# Mutations in a minibinder against a DUF1491 family protein

The target is a DUF1491 family protein from Hyphomicrobiales.

Target sequence: MRLKAGIFVSALTRRVFGDGGMAVVEKHGSEEAGAIFVRIRHRDGTESLAAPAPQTAFDIDHPDGRLFELRRSRVPESEISEILAREVRFDLDIWVVEIETDSPETYLDFSEN

Starting minibinder: SKGLAKKFVVAVGKALNAPEEEYQALYENFLTNLLNALDGFLPEEEFKKFGGDGEKAFAFLKEQVKKKETYREMLRAIVRVVFRPYINQ

Predicted complex (target, then binder):
């Protein structure tokens, strides 16, 4: 069982701030079950996008229950914005969270490959 | 009376040519993002002092941005995400 989406987002933002980083909820989604997309701002001004990854049987022991994949890595901000605009149009219940880091693996669990 | 945060959001909206019919939604979204950011940044006992009042939280932030870069960065980030549709047109 994984955390409710709103609880996951709150815990994520607290961890980022605790390390001295910046986090903002760009779009609120469904508190219970909204999919979570993370816009990652890098120091050089490029961005990455962490999107939900399919859960596998080997990931069932993760306490938070949320696995991500990098859909884009270190690309112009406008490319991330276009993708997120399409995702929001497709599903109004998604969350979009922005975090400032060069090391997103500190905060998110990424799938293999 | 009119709050400082509402005046700030209206001023930014005018500067970015946001439609007036969006100002209330932008204001509410700004207060929500502000309270979330401060909840994540401040100790619980300091955050509780706002009592969920976004105008109180903005008054606090406005004083802190004079003193500390972290709060200036926070305000810039909140403005960027709240007004994104109007900045990157």

All the structures and binding outcomes described here come from computation, and none has been measured.

## 1. R84I

Binder R84, on helix 5, forms salt bridges with the target's E26, E77 and E98 and lies against target R39, despite their shared positive charge. Replacing it with isoleucine is predicted to weaken binding severely, so the starting design stays.

The variant cannot be placed reliably on the target. Isoleucine is short and uncharged, and the likely cost is the loss of the salt bridges, which would outweigh any relief from repulsion by R39.

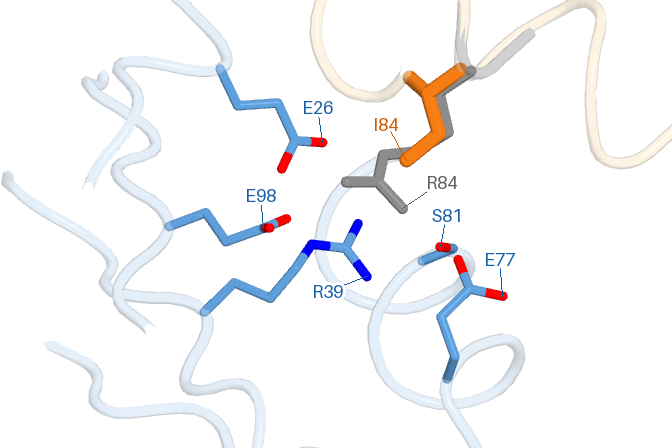
R84I laid onto the earlier design's pose, with the old side chain gray, the new one orange, and target E26, R39, E77, S81 and E98 blue. Each close-up shows one of several predicted models, with close polar atoms joined by dashes; only those that persist from model to model count as bonds in the text.

## 2. E73R

Earlier in helix 5, binder E73 only grazes target M22, and this mutation reverses its charge. The predicted effect is positive, and the E73R variant becomes the best design so far.

The arginine lies against M22, donates a hydrogen bond to the backbone of target G20 and forms a salt bridge with target E100. Both parts of the side chain seem useful: the aliphatic stem suits methionine, and the positive tip complements an acid that glutamate would tend to repel.

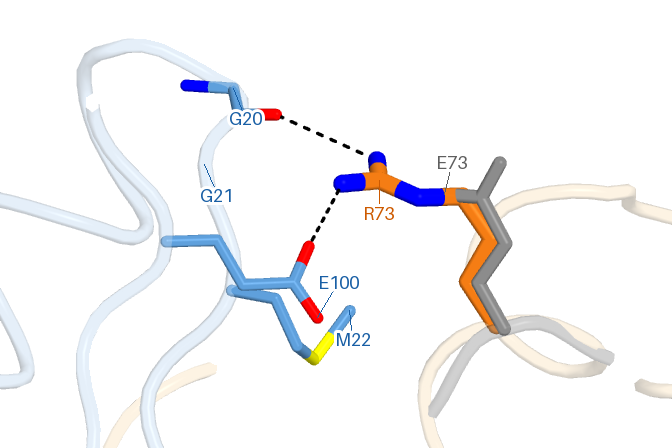
E73R with target G20, G21, M22 and E100.

## 3. L42E

Binder L42 sits in a loop, in light contact with target R14, and here becomes glutamate. The variant underperforms the E73R design in silico and is set aside.

One might expect a salt bridge to R14, but E42 finds no lasting partner. Elsewhere, binder T32 and V81 gain contacts with target H28 and E98, respectively, and binder N33 hydrogen bonds to the backbone of target V25, while binder R73 loses its bond to target G20. This suggests a shift in seating whose gains do not cover its losses.

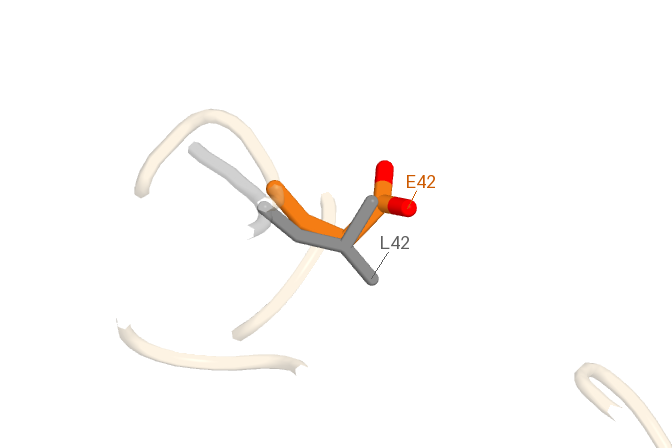
L42E, with no target residue near enough to be drawn.

## 4. G40P

Proline replaces binder G40, a helix 2 residue that brushes target T13, R14 and F17. The mutation is predicted to weaken binding and is not kept.

The backbone of P40 hydrogen bonds to R14, but neighboring binder D39 loses its own backbone bond to that arginine. With the bond merely traded, the cost may come from the restrictions that the proline ring places on the helix.

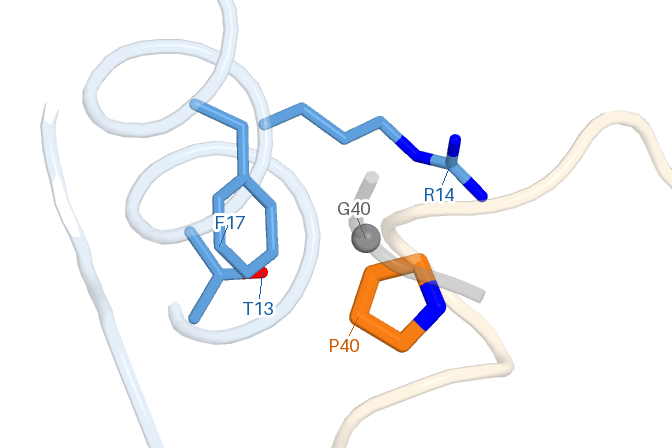
G40P beside target T13, R14 and F17.

## 5. N33Q

Binder N33, also on helix 2, has only glancing contact with the target strand at V24, V25 and E26 in the best design so far. Glutamine keeps the amide and adds a methylene. The predicted effect is negative, so asparagine stays.

Q33 reaches the target backbone and hydrogen bonds to V25 and E26. Those bonds may not repay the cost of stripping water from a flexible polar side chain and fixing it in place.

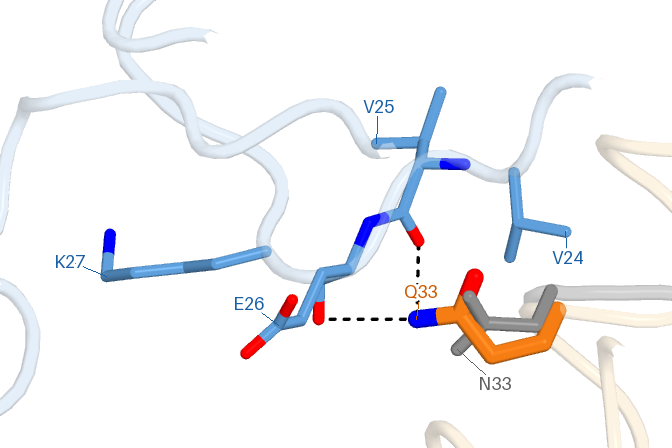
N33Q with target V24, V25, E26 and K27.

## 6. G40Q

This variant puts glutamine at binder G40, where the glycine sits lightly against target T13, R14 and F17. Predicted binding is essentially unchanged, and the mutation is not carried forward.

Q40 hydrogen bonds to target S10 and R14 and rests against R14 and F17. As with proline, however, binder D39 loses its backbone bond to R14. There is evidently room for a side chain, but its new contacts appear only to offset what is lost with the glycine.

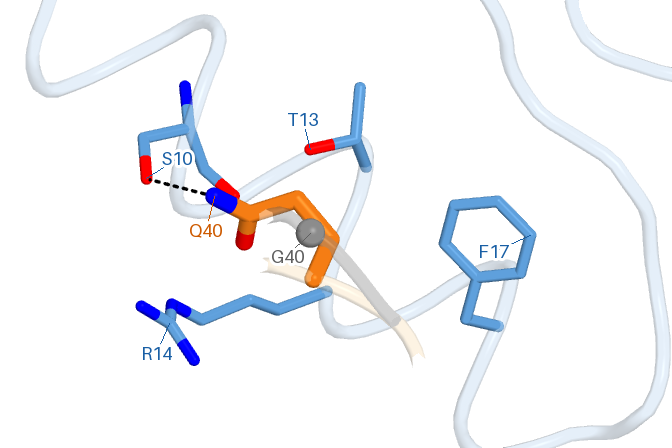
G40Q among target S10, T13, R14 and F17.

## 7. R84T

Threonine, small and polar, takes the place of binder R84, which bridges to target E26, E77 and E98 alongside target R39. The variant falls far below the best design so far in silico and is dropped.

No dependable bound arrangement emerges. Threonine, like isoleucine, lacks both the reach and the charge of arginine, and a hydroxyl is apparently no substitute at this acidic cluster.

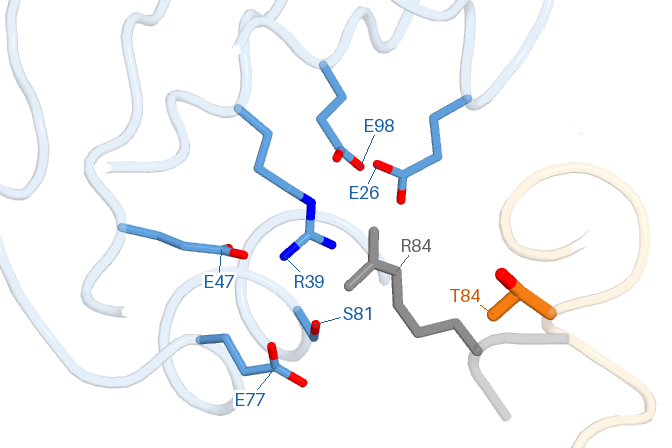
R84T with target E26, R39, E47, E77, S81 and E98.

## 8. N33Y

Binder N33, loosely touching target V24, V25 and E26, now becomes tyrosine. This is predicted to weaken binding, and the best design so far is unchanged.

Y33 leans on E26 and hydrogen bonds to its backbone. As with glutamine, an added bond to the strand brings no benefit. Neither residue settles against the hydrophobic V24, which may be the more useful partner.

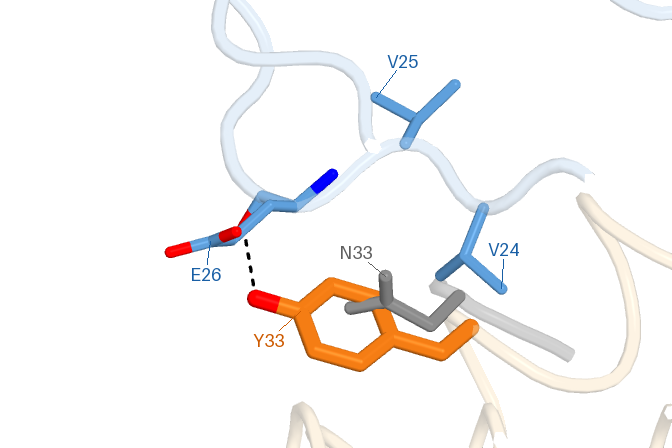
N33Y next to target V24, V25 and E26.

## 9. R80E

Binder R80, a helical turn from R84, forms salt bridges with target E98 and E100 while lying against the like-charged target R41. Changing it to glutamate has a strongly negative predicted effect, and arginine is retained.

The modelled complex is too uncertain for its contacts to be read. Glutamate could in principle pair with R41, but it would also face E98 and E100, and losing the attraction to those acids probably dominates.

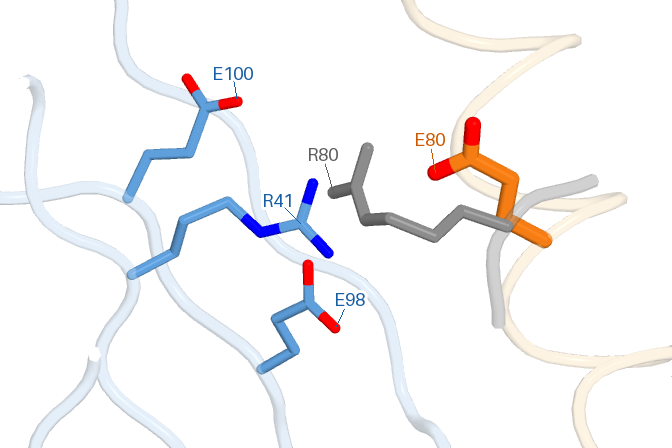
R80E with target R41, E98 and E100.

## 10. R80K

Lysine is the conservative replacement for binder R80, keeping a positive charge where arginine meets target E98, E100 and R41. The variant underperforms by a wide margin in silico and is discarded.

It too lacks a well-defined position on the target, so charge alone seems insufficient. Arginine's longer reach and flat guanidinium group may let it span both glutamates while lying against R41, a geometry that lysine would struggle to reproduce.

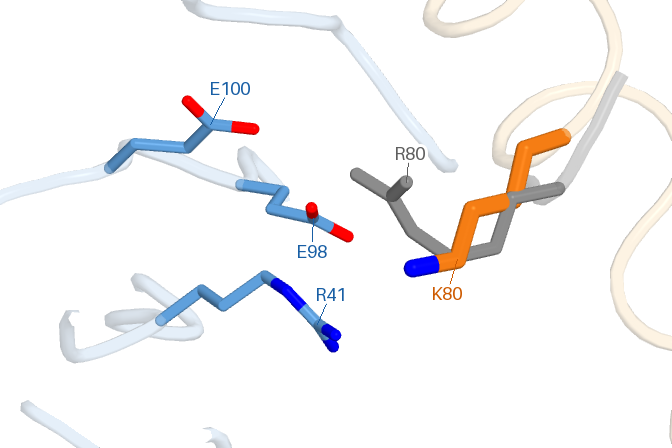
R80K near target R41, E98 and E100.

## 11. L42V

In the binder loop, L42 just reaches target R14. Valine keeps the position hydrophobic but shortens it. The predicted effect is negative, and leucine remains.

Like glutamate, V42 makes no persistent contact with the target. Leucine's light touch on R14 may matter, or leucine may support the shape of the loop; the contacts do not settle the question.

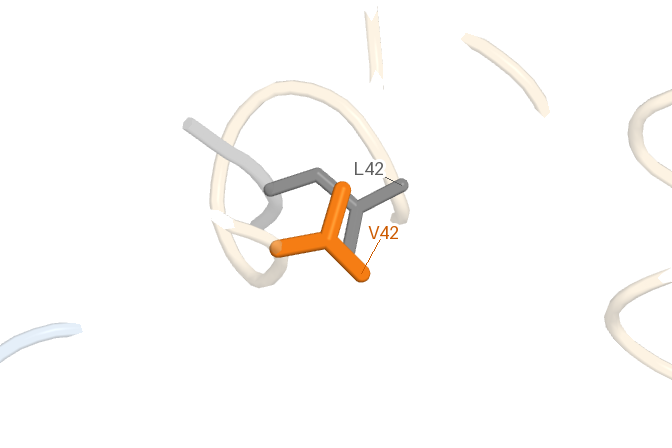
L42V, with no target residue within drawing distance.

## 12. R80P

Here proline replaces binder R80, the helix 5 partner of target E98 and E100 and neighbor of target R41. Binding is predicted to weaken sharply, so the mutation is left behind.

The prediction offers no trustworthy placement. Proline could distort the helix, but since even lysine fares so poorly, removal of the guanidinium group may be explanation enough.

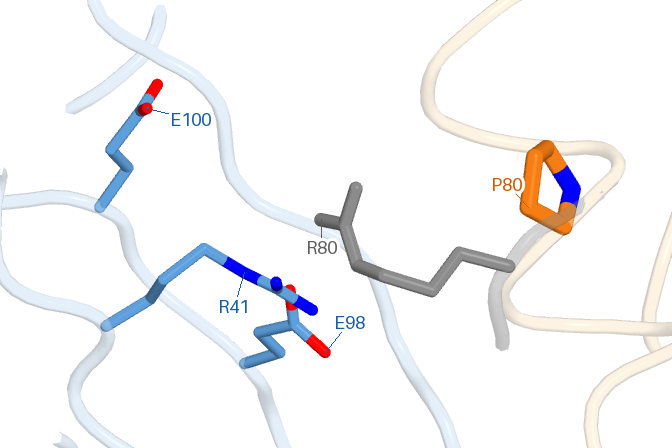
R80P alongside target R41, E98 and E100.

## 13. R80N

Asparagine puts a short, neutral amide where binder R80 rests on target R41 and pairs with target E98 and E100. The predicted effect is large and negative, and the best design so far stands.

Again the binding mode is unresolved. A neutral residue avoids repulsion from R41, but this amide presumably cannot replace the salt bridges.

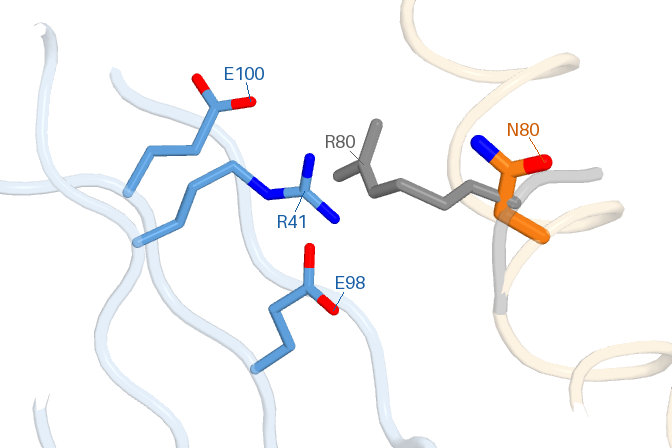
R80N and target residues R41, E98 and E100.

## 14. R80D

Aspartate both shortens binder R80 and reverses its charge, at the spot where it contacts target R41, E98 and E100. This variant greatly underperforms in silico and is not adopted.

There is no reliable complex to inspect. Acidic, neutral and basic replacements have all been very costly, which points to a specific need for arginine's combination of shape and charge.

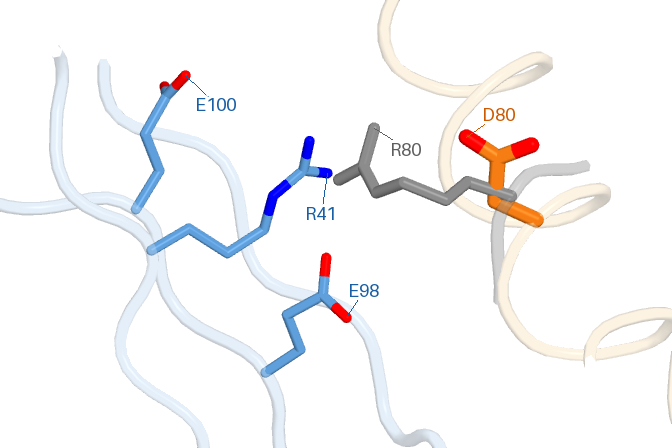
R80D shown with target R41, E98 and E100.

## 15. N29R

Binder N29, on helix 2, has no sustained contact with the target. Mutating it to arginine is predicted to strengthen binding, and E73R+N29R becomes the best design so far.

In this model R29 makes only slight contact with target E26. A long, positive side chain near that acid may improve the electrostatic match, though so light a contact does not fully explain the gain.

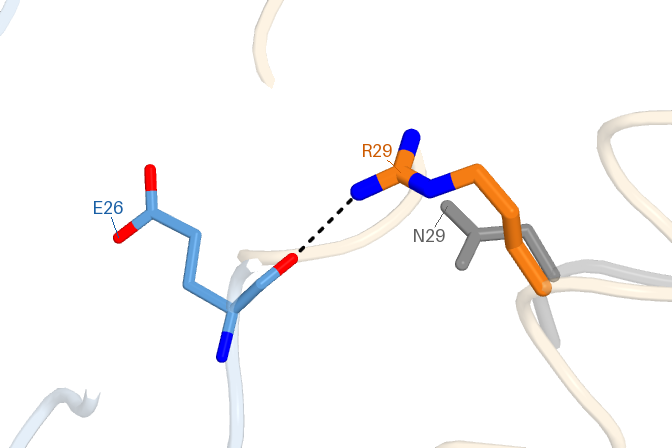
N29R with target E26.

## 16. A37R

Further along helix 2, binder A37 skims target F17 and A23, and it too is changed to arginine. The predicted effect is strongly negative, so alanine is kept.

The variant has no convincing docked arrangement. The alanine probably occupies a tight, nonpolar space between the proteins, where arginine would find neither room for its bulk nor a partner for its charge.

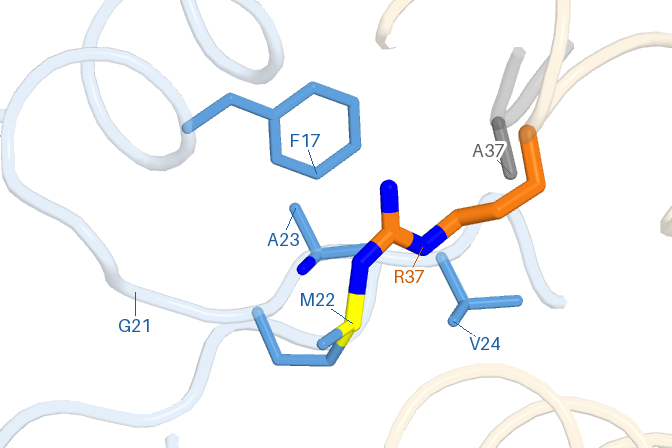
A37R with target F17, G21, M22, A23 and V24.

## 17. N33L

Leucine replaces binder N33, putting a nonpolar side chain of similar shape where the amide grazes target V24, V25 and E26. The variant outperforms E73R+N29R in silico, making E73R+N29R+N33L the best design so far.

L33 nestles against V24. Together with the glutamine and tyrosine results, this suggests that hydrophobic contact with the valine is worth more here than hydrogen bonds to the strand backbone, although those variants lacked N29R.

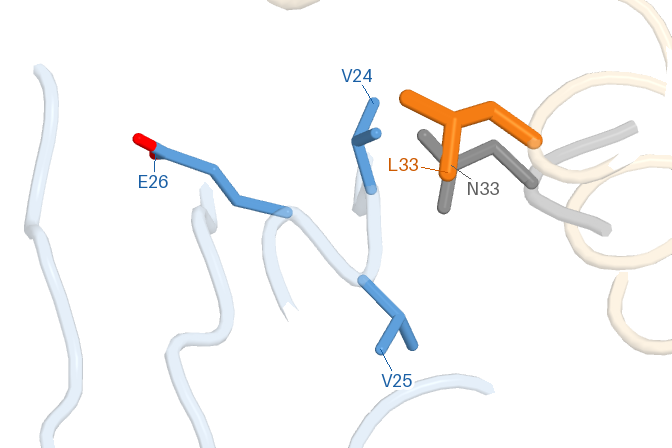
N33L beside target V24, V25 and E26.

## 18. A77P

Binder A77 lies on helix 5 between R73 and R80, lightly touching target M22, V24 and E100. Proline here is predicted to weaken binding greatly and is not carried forward.

P77 does sit more snugly against M22 and V24. Meanwhile, binder R84 presses against target E77 but comes close to the like-charged target R41, and binder D39 loses its salt bridge to target R14. Proline cannot donate a helical backbone hydrogen bond, so it plausibly strains helix 5 and disturbs the wider interface.

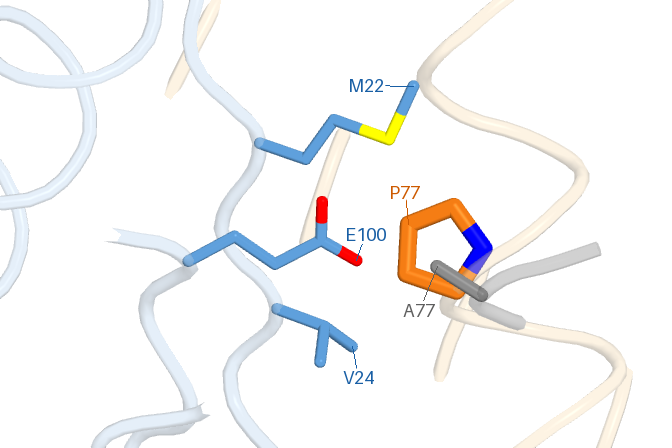
A77P with target M22, V24 and E100.

## The final design and what the target wants

The best design overall is E73R+N29R+N33L, which far outperforms the start in silico and has a confidently predicted interface.

Final sequence: SKGLAKKFVVAVGKALNAPEEEYQALYERFLTLLLNALDGFLPEEEFKKFGGDGEKAFAFLKEQVKKKETYRRMLRAIVRVVFRPYINQ

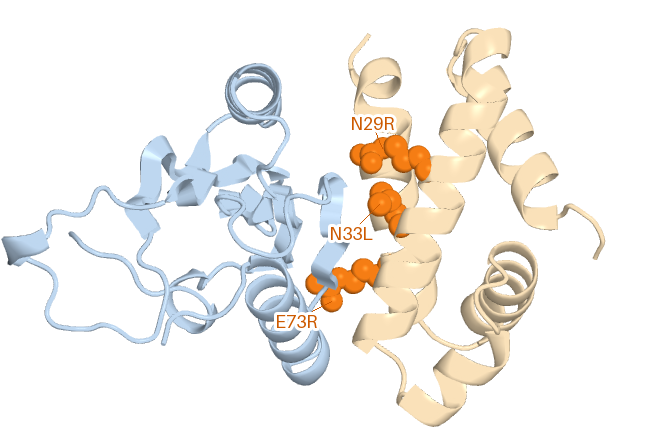
The whole final complex, with the target pale blue, the binder pale orange and side chains that differ from the start as orange spheres.

The predictions favor a row of arginines on binder helix 5 facing the target's acids. R84 pairs with target E26, E77 and E98, and R80 with E98 and E100, while R73 reaches E100, M22 and the G20 backbone. Every replacement tried at 80 or 84 is very costly, including lysine at 80, even though target R39 and R41 are close by. On helix 2, arginine is also favored at 29, where it hydrogen bonds to the backbone of target E26 in the final model.

The target's nonpolar patch is best met with hydrophobic side chains. Binder F41 and M74 cover target F17, M74 also meets target M22, and binder L33 and V81 rest on target V24. Among the polar residues, binder N36 lies against target V25, and binder D39 holds target R14 through a salt bridge and a backbone hydrogen bond.

In the binder, the predictions favor keeping alanine at 37 and 77 and leucine at 42, while glutamine at 40 offers no advantage over glycine. They argue against proline in the interface helices, a bulky charged residue at 37, and longer polar side chains at 33, even where such a change adds contacts.